# An antibody Fv against an ASCH domain-containing protein

Our starting design was an antibody Fv that sat across helices and neighbouring loops of its target, an ASCH domain-containing protein.

Target: MNDAIISIKPKHVENILSGSKTVELRTRSINLPAGSRLWVYTTLPVGKVRLSMEIEFIEILPPKEIWKKHGKKICISKKEFDEYTKDRDVVSAIGLRNICPLDEDICLETMREYEENFQPPQFISRLYPERALYAAFYA

Starting design: VH: EVQLVESGGGLVQPGGSLRLSCAASGFTSDVYVINWVRQAPGKGLEWVGFIFTTPTSDTTEYSTSVKGRFTISRDNSKNTLYLQMNSLRAEDTAVYYCARERRGFRLDFWGQGTLVTVSS VL: DIQMTQSPSSLSASVGDRVTITCRASSSVNTVHWYQQKPGKAPKLLIYDTSKLQSGVPSRFSGSGSGTDYTLTISSLQPEDFATYYCQQFKKRRTTFGQGTKLEIK

The structures and binding effects are plausible, but all are predictions rather than measurements. H: and L: mark the binder's heavy and light chains, and unprefixed residues belong to the target. Numbering runs sequentially along each chain, not by an antibody scheme.

H:Val31 and H:Phe52 rested against Tyr134, while CDR-H3 reached Asp103, Ile106, Tyr114 and Ala136. The light chain faced an acidic stretch comprising Glu104, Glu109, Glu113 and Glu116. Each variant was made from, and compared with, the best design so far, which I'll call the parent sequence.

1. For L:Arg93Ile in CDR-L3, the predicted call was far worse. The arginine had lain against Tyr114 and Ala132, its backbone hydrogen-bonded to that of Glu113. With isoleucine, no reliable pose emerged, so we can only suspect that a shorter, branched side chain fitted poorly.

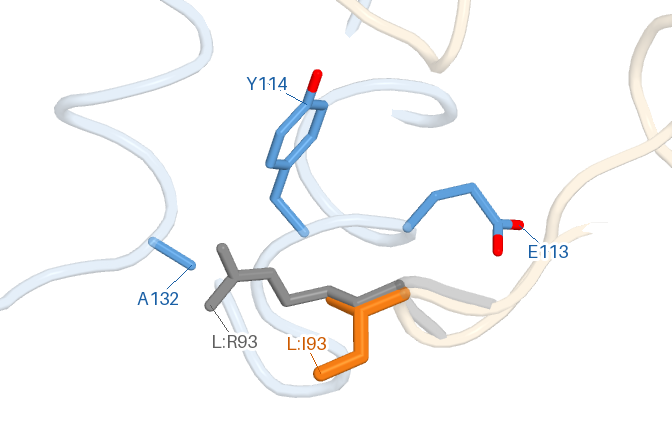
L:Arg93Ile laid onto the earlier pose, with the old side chain gray, the new one orange, and target residues Glu113, Tyr114 and Ala132 blue. Throughout, dashed lines are the polar contacts of just the one model drawn; the discussion ignores those that don't recur across predictions.

2. H:Arg106Lys in CDR-H3 brought essentially no predicted change from the parent sequence. Arginine had only grazed Glu104, whereas lysine formed a salt bridge with it. The cost of shedding water may have offset that attraction, and the mutation was not kept.

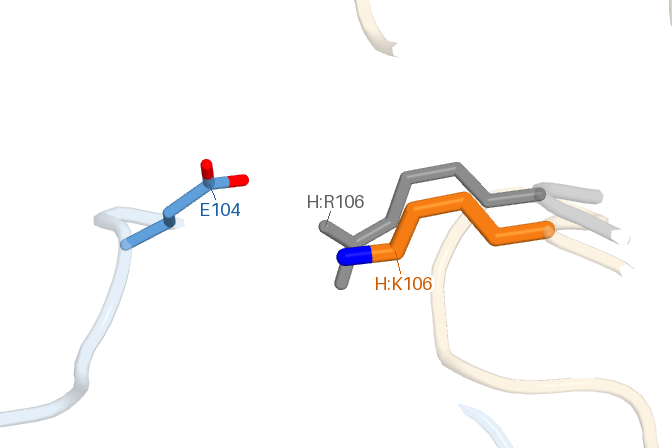
H:Arg106Lys beside Glu104.

3. The computed outcome for H:Phe52Gln, H:Arg102Asn and L:Tyr48Arg together was a large loss. In the parent sequence, H:Phe52 of CDR-H2 had covered Tyr134 and Ala135, H:Arg102 had touched Ala139, and L:Tyr48 had hydrogen-bonded to Glu104. The variant could not be placed with confidence. Lost aromatic packing is one possible cause, but we cannot single out a mutation.

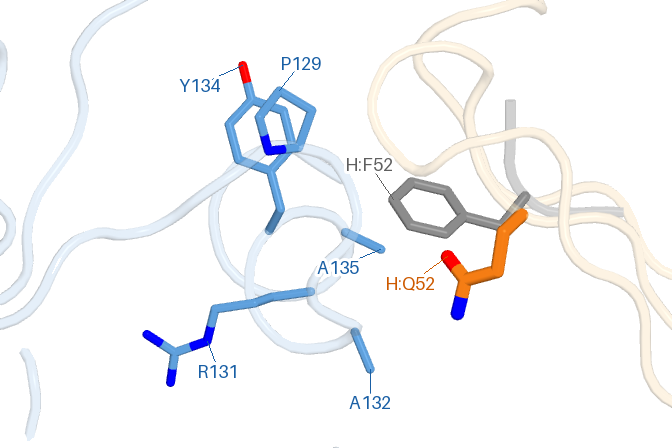
H:Phe52Gln laid onto the earlier pose, near Pro129, Tyr134 and Ala135.

4. Once H:Phe52Tyr, H:Arg103Tyr and L:Lys52Glu were introduced, the binder was expected to bind far more loosely. H:Arg103 had formed a salt bridge with Asp103, and L:Lys52 in CDR-L2 another with Glu104. The variant, which had no dependable pose, removed both positive charges and added a negative one. That probably suited this acidic surface badly, although the new hydroxyl on H:Tyr52 may also have mattered.

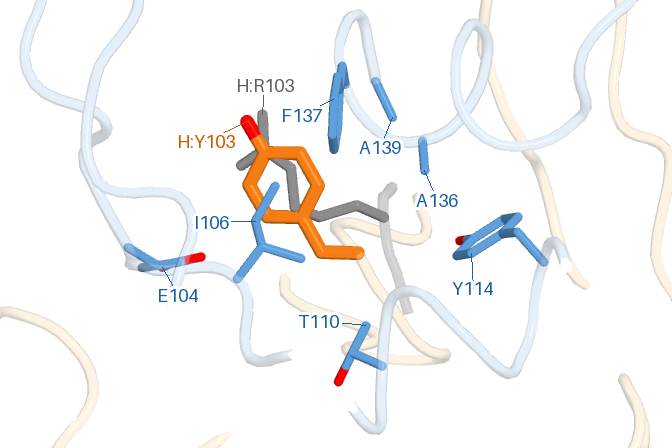
H:Arg103Tyr among Glu104, Ile106, Ala136 and Phe137.

5. With H:Thr56Val in CDR-H2, the modelled grip was about the same. Threonine had brushed Pro129 and Glu130. Valine, similar in shape but nonpolar, settled against Pro129, and H:Thr54 gained contact with Tyr134. This extra packing apparently counted for little, and the parent sequence stayed.

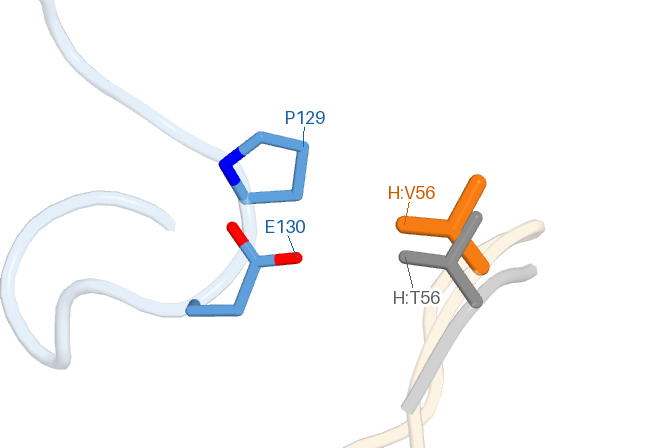
H:Thr56Val beside Pro129 and Glu130.

6. For L:Arg93Lys, the predicted call was far worse. Lysine preserved the charge, yet no trustworthy pose was found. Charge alone therefore seemed insufficient, and arginine's reach or flat guanidinium group may have been what suited Tyr114 and Ala132.

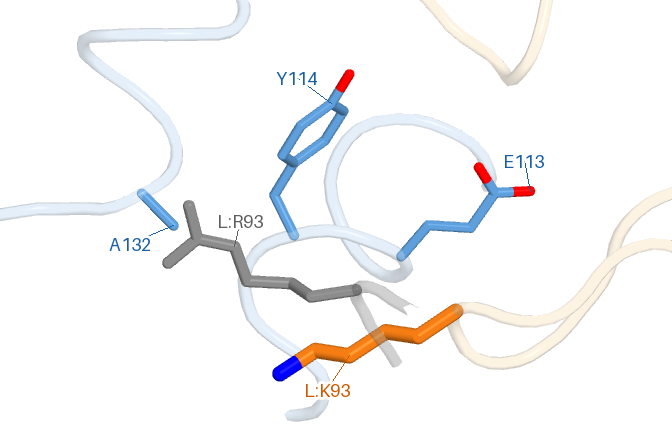
L:Arg93Lys with Glu113, Tyr114 and Ala132.

7. The framework mutation L:Tyr48Gln was a predicted improvement on the parent sequence. Glutamine kept the hydrogen bond to Glu104 without the ring's packing. Elsewhere, H:Arg102 gained a salt bridge to Asp103, H:Thr54 met Tyr134, and H:Arg103 traded Ile106 for Leu102. Perhaps the smaller side chain let CDR-H3 settle against the acidic loop. This variant became the parent sequence.

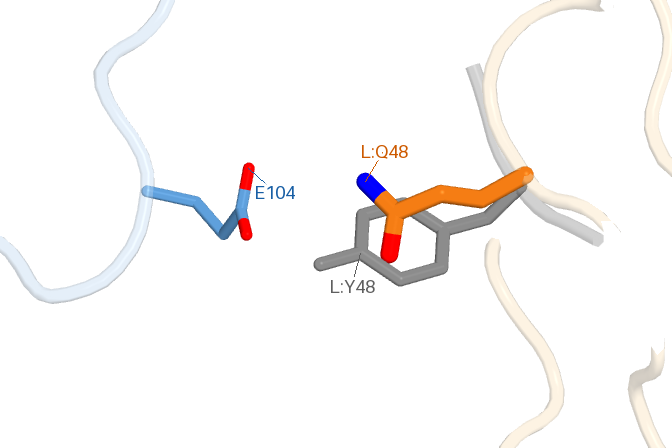
L:Tyr48Gln beside Glu104.

8. The computed outcome for H:Gly104Ala in CDR-H3 was a loss. The backbone hydrogen bond to Tyr114 survived, but the neighbours shifted. H:Arg102 left Ala139, H:Arg103 moved its packing from Leu102 and Glu104 to Ile106, and H:Arg106 paired with Glu104. These mixed changes do not clearly explain the result, and glycine stayed.

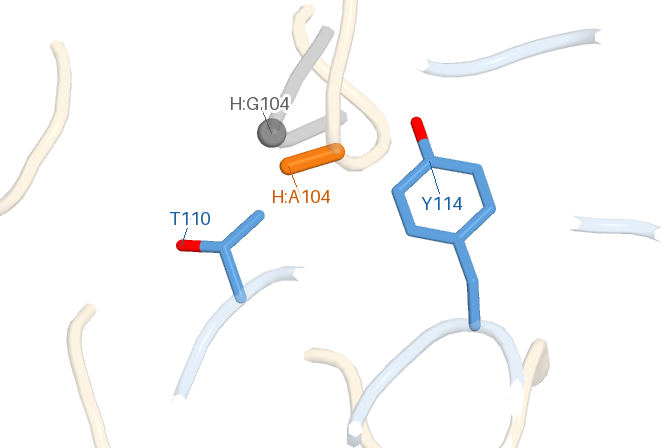
H:Gly104Ala near Thr110 and Tyr114.

9. When H:Gly104Ala was combined with L:Val29Ile and L:Thr31Asn in CDR-L1, the binder was expected to bind far more tightly. Alanine kept the Tyr114 bond and now touched Glu113. L:Asn31 hydrogen-bonded to Glu109, where threonine had made no lasting contact, while L:Ile29, like valine, had no steady partner on the target. H:Arg103 also rearranged, gaining a salt bridge to Glu104. Since alanine alone had hurt, one or both light-chain mutations apparently made the difference. All three were carried forward.

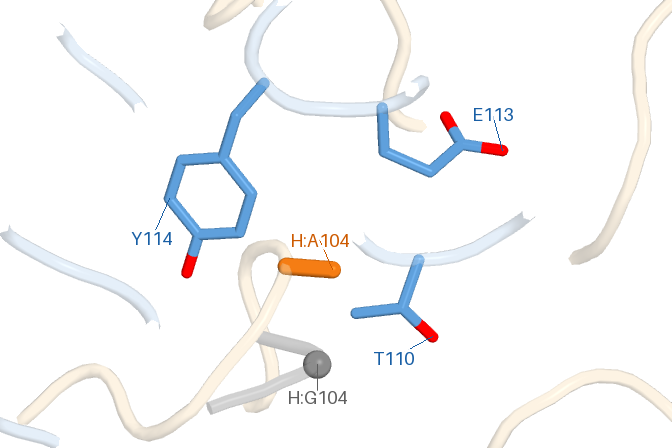
H:Gly104Ala with Thr110, Glu113 and Tyr114.

10. With H:Phe52Leu, L:Arg93Lys and L:Thr95Ser, the modelled grip was far worse. H:Phe52 had rested on Tyr134 and Ala135, and L:Arg93 on Tyr114, while L:Thr95 in CDR-L3 had no stable contact. No convincing pose remained. The lysine had already been damaging alone and may have been enough, so we learn little about the other two.

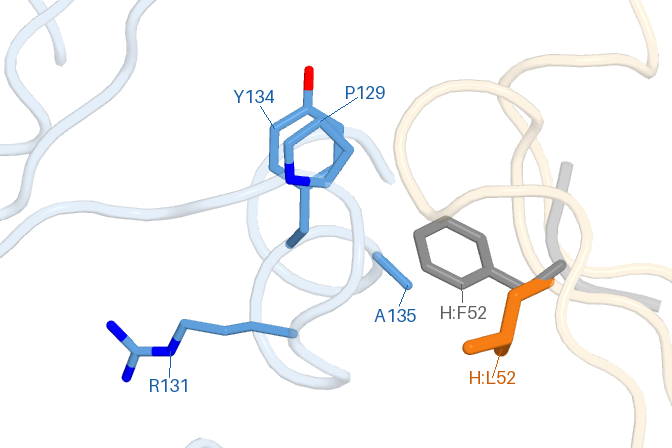
H:Phe52Leu laid onto the earlier pose, near Pro129, Arg131, Tyr134 and Ala135.

11. For H:Arg103Lys, the predicted call was worse. Lysine still lay against Ile106 and Ala136 and hydrogen-bonded to the Ala136 backbone. However, it lost Ala139 and the salt bridges to Asp103 and Glu104, and H:Arg102 also let go of Asp103. Arginine's broader charged group seemed better able to span both acids, and it stayed.

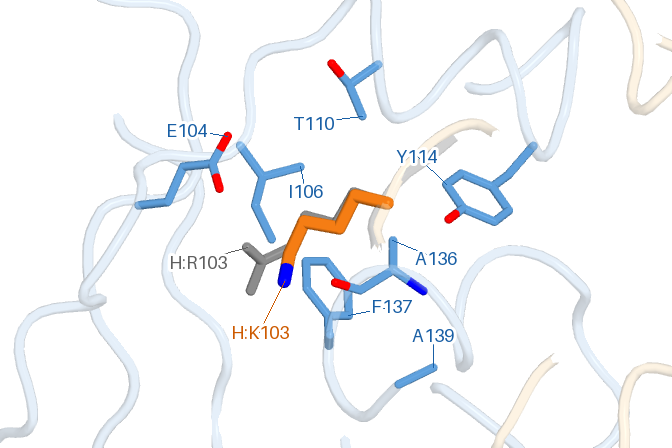
H:Arg103Lys among Glu104, Ile106, Ala136 and Ala139.

12. H:Arg102Lys, one position earlier in CDR-H3, was a predicted improvement on the parent sequence. Lysine kept the Asp103 salt bridge and added packing against Ala139, although L:Gln48 lost its hydrogen bond to Glu104. With only one acid to engage, the slimmer side chain may have fitted more easily. It was carried forward.

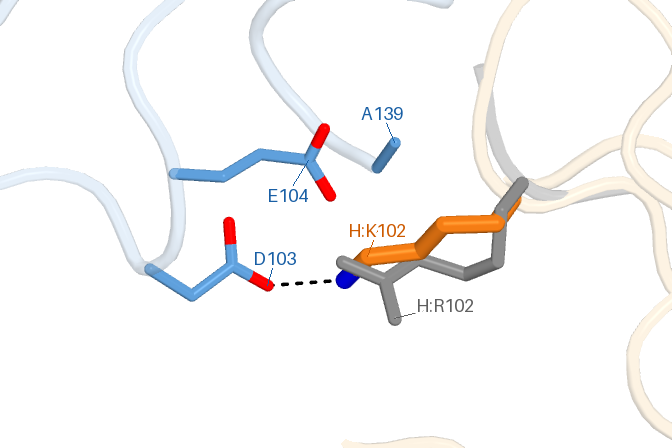
H:Arg102Lys with Asp103, Glu104 and Ala139.

13. The computed outcome for H:Ala104Pro, H:Arg106Ser and L:Lys92Ser was a large loss. These positions had supplied the backbone bond to Tyr114 and salt bridges to Glu104 and Glu116, respectively. Serine cannot form salt bridges, and proline restricts the backbone and lacks an amide hydrogen. Any of these could have mattered, but the pose was too uncertain to say.

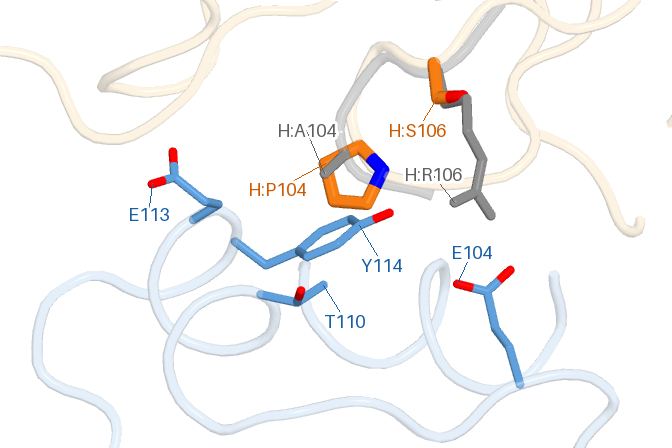
H:Ala104Pro and H:Arg106Ser laid onto the earlier pose, near Glu104, Thr110, Glu113 and Tyr114.

14. Once H:Ala104Gly was introduced, the binder was expected to bind far more loosely. The Tyr114 bond persisted, but H:Lys102 and H:Arg103 both lost their salt bridges to Asp103. New contacts, including L:Lys52 with Glu104, evidently did not compensate. Alanine may have steadied the loop in this sequence, though its earlier cost suggests that the benefit depended on the other mutations. It was retained.

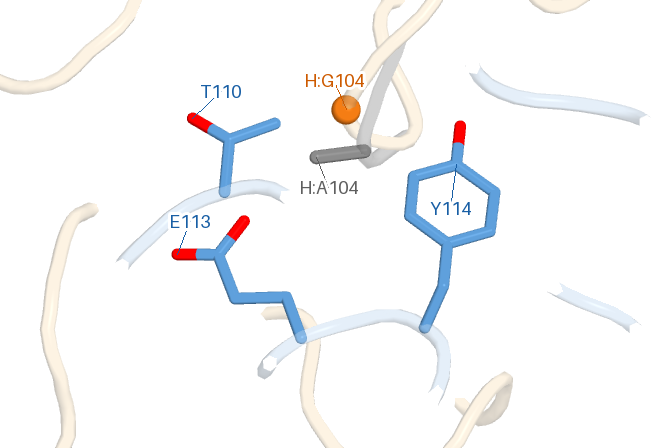
H:Ala104Gly near Thr110, Glu113 and Tyr114.

15. With L:Asn30Asp, L:Phe90Trp and L:Arg93Tyr, the modelled grip was far worse. L:Asn30 in CDR-L1 had touched Glu109 and hydrogen-bonded to Glu113, while in CDR-L3, L:Phe90 had met Glu113 and L:Arg93 had met Tyr114. The variant had no reliable placement. Repulsion of the aspartate, crowding by tryptophan and loss of the arginine were all possible causes.

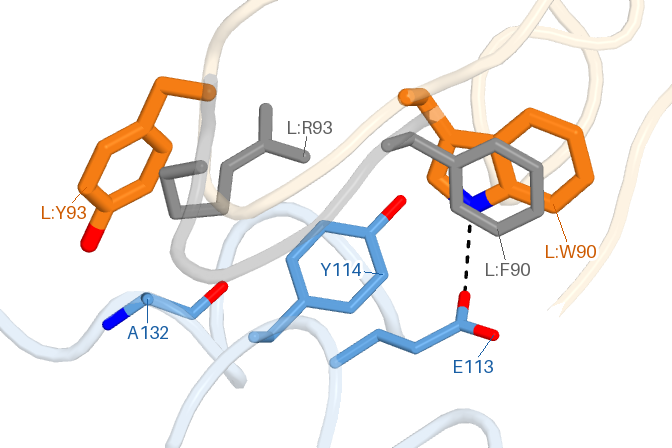
L:Arg93Tyr and L:Phe90Trp with Glu113, Tyr114 and Ala132.

16. For H:Arg103Leu, the predicted call was worse. Leucine nestled against Glu104, Ile106, Ala136 and Ala139, but lacked arginine's salt bridges and its hydrogen bond to the Ala136 backbone. H:Lys102 also lost Asp103, and L:Asp49 came close to the like-charged Glu104. Nonpolar packing alone seemed insufficient, so the parent sequence stayed.

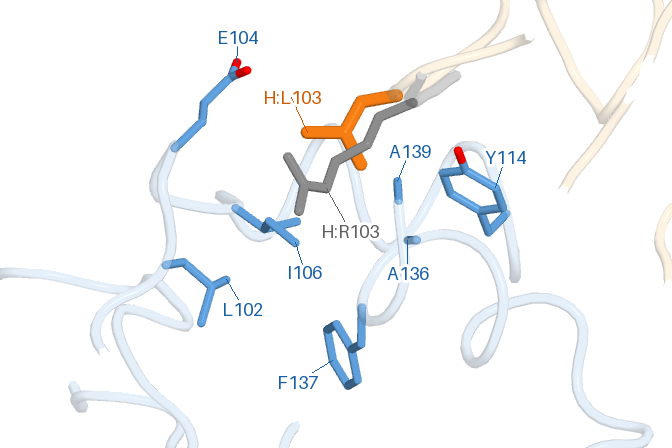
H:Arg103Leu among Glu104, Ile106, Ala136 and Ala139.

The best design overall was variant 12, carrying H:Arg102Lys, H:Gly104Ala, L:Val29Ile, L:Thr31Asn and L:Tyr48Gln. It had a confidently modelled interface and was predicted to bind far better than the starting design.

Final design: VH: EVQLVESGGGLVQPGGSLRLSCAASGFTSDVYVINWVRQAPGKGLEWVGFIFTTPTSDTTEYSTSVKGRFTISRDNSKNTLYLQMNSLRAEDTAVYYCAREKRAFRLDFWGQGTLVTVSS VL: DIQMTQSPSSLSASVGDRVTITCRASSSINNVHWYQQKPGKAPKLLIQDTSKLQSGVPSRFSGSGSGTDYTLTISSLQPEDFATYYCQQFKKRRTTFGQGTKLEIK

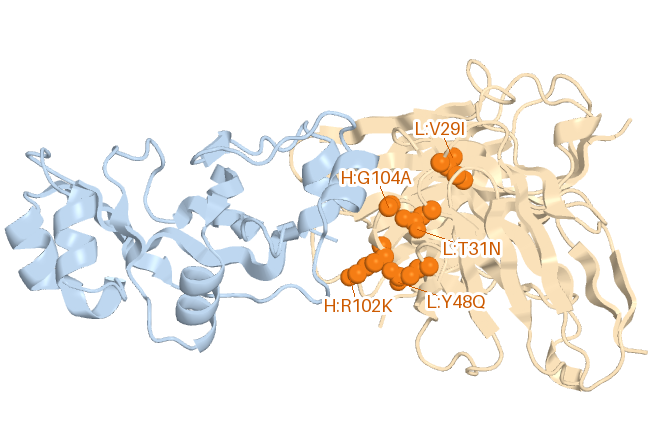
The whole final complex, with the target pale blue, the binder pale orange, and side chains that differ from the start as orange spheres.

So what did this target want? The predictions favored a positively charged CDR-H3 facing Asp103 and Glu104. That meant lysine at H:102 and arginine at H:103, where it combined salt bridges, packing and a hydrogen bond to the target's backbone. Either residue served at H:106 in the starting design. They also favored glutamine over tyrosine at L:48, and alanine at H:104 only in sequences carrying L:Ile29 and L:Asn31.

Around that centre, the favored design kept L:Arg93 against Tyr114. It also kept nonpolar H:Val31 and H:Phe52 on Tyr134, neutral L:Asn30 and L:Phe90 at Glu113, and positive L:Lys92 at Glu116, though none of these five was tested alone. The predictions argued against replacing L:Arg93 or H:Arg103, even with lysine. Less directly, from combined mutations, they argued against proline at H:104 and new negative charges facing this acidic surface.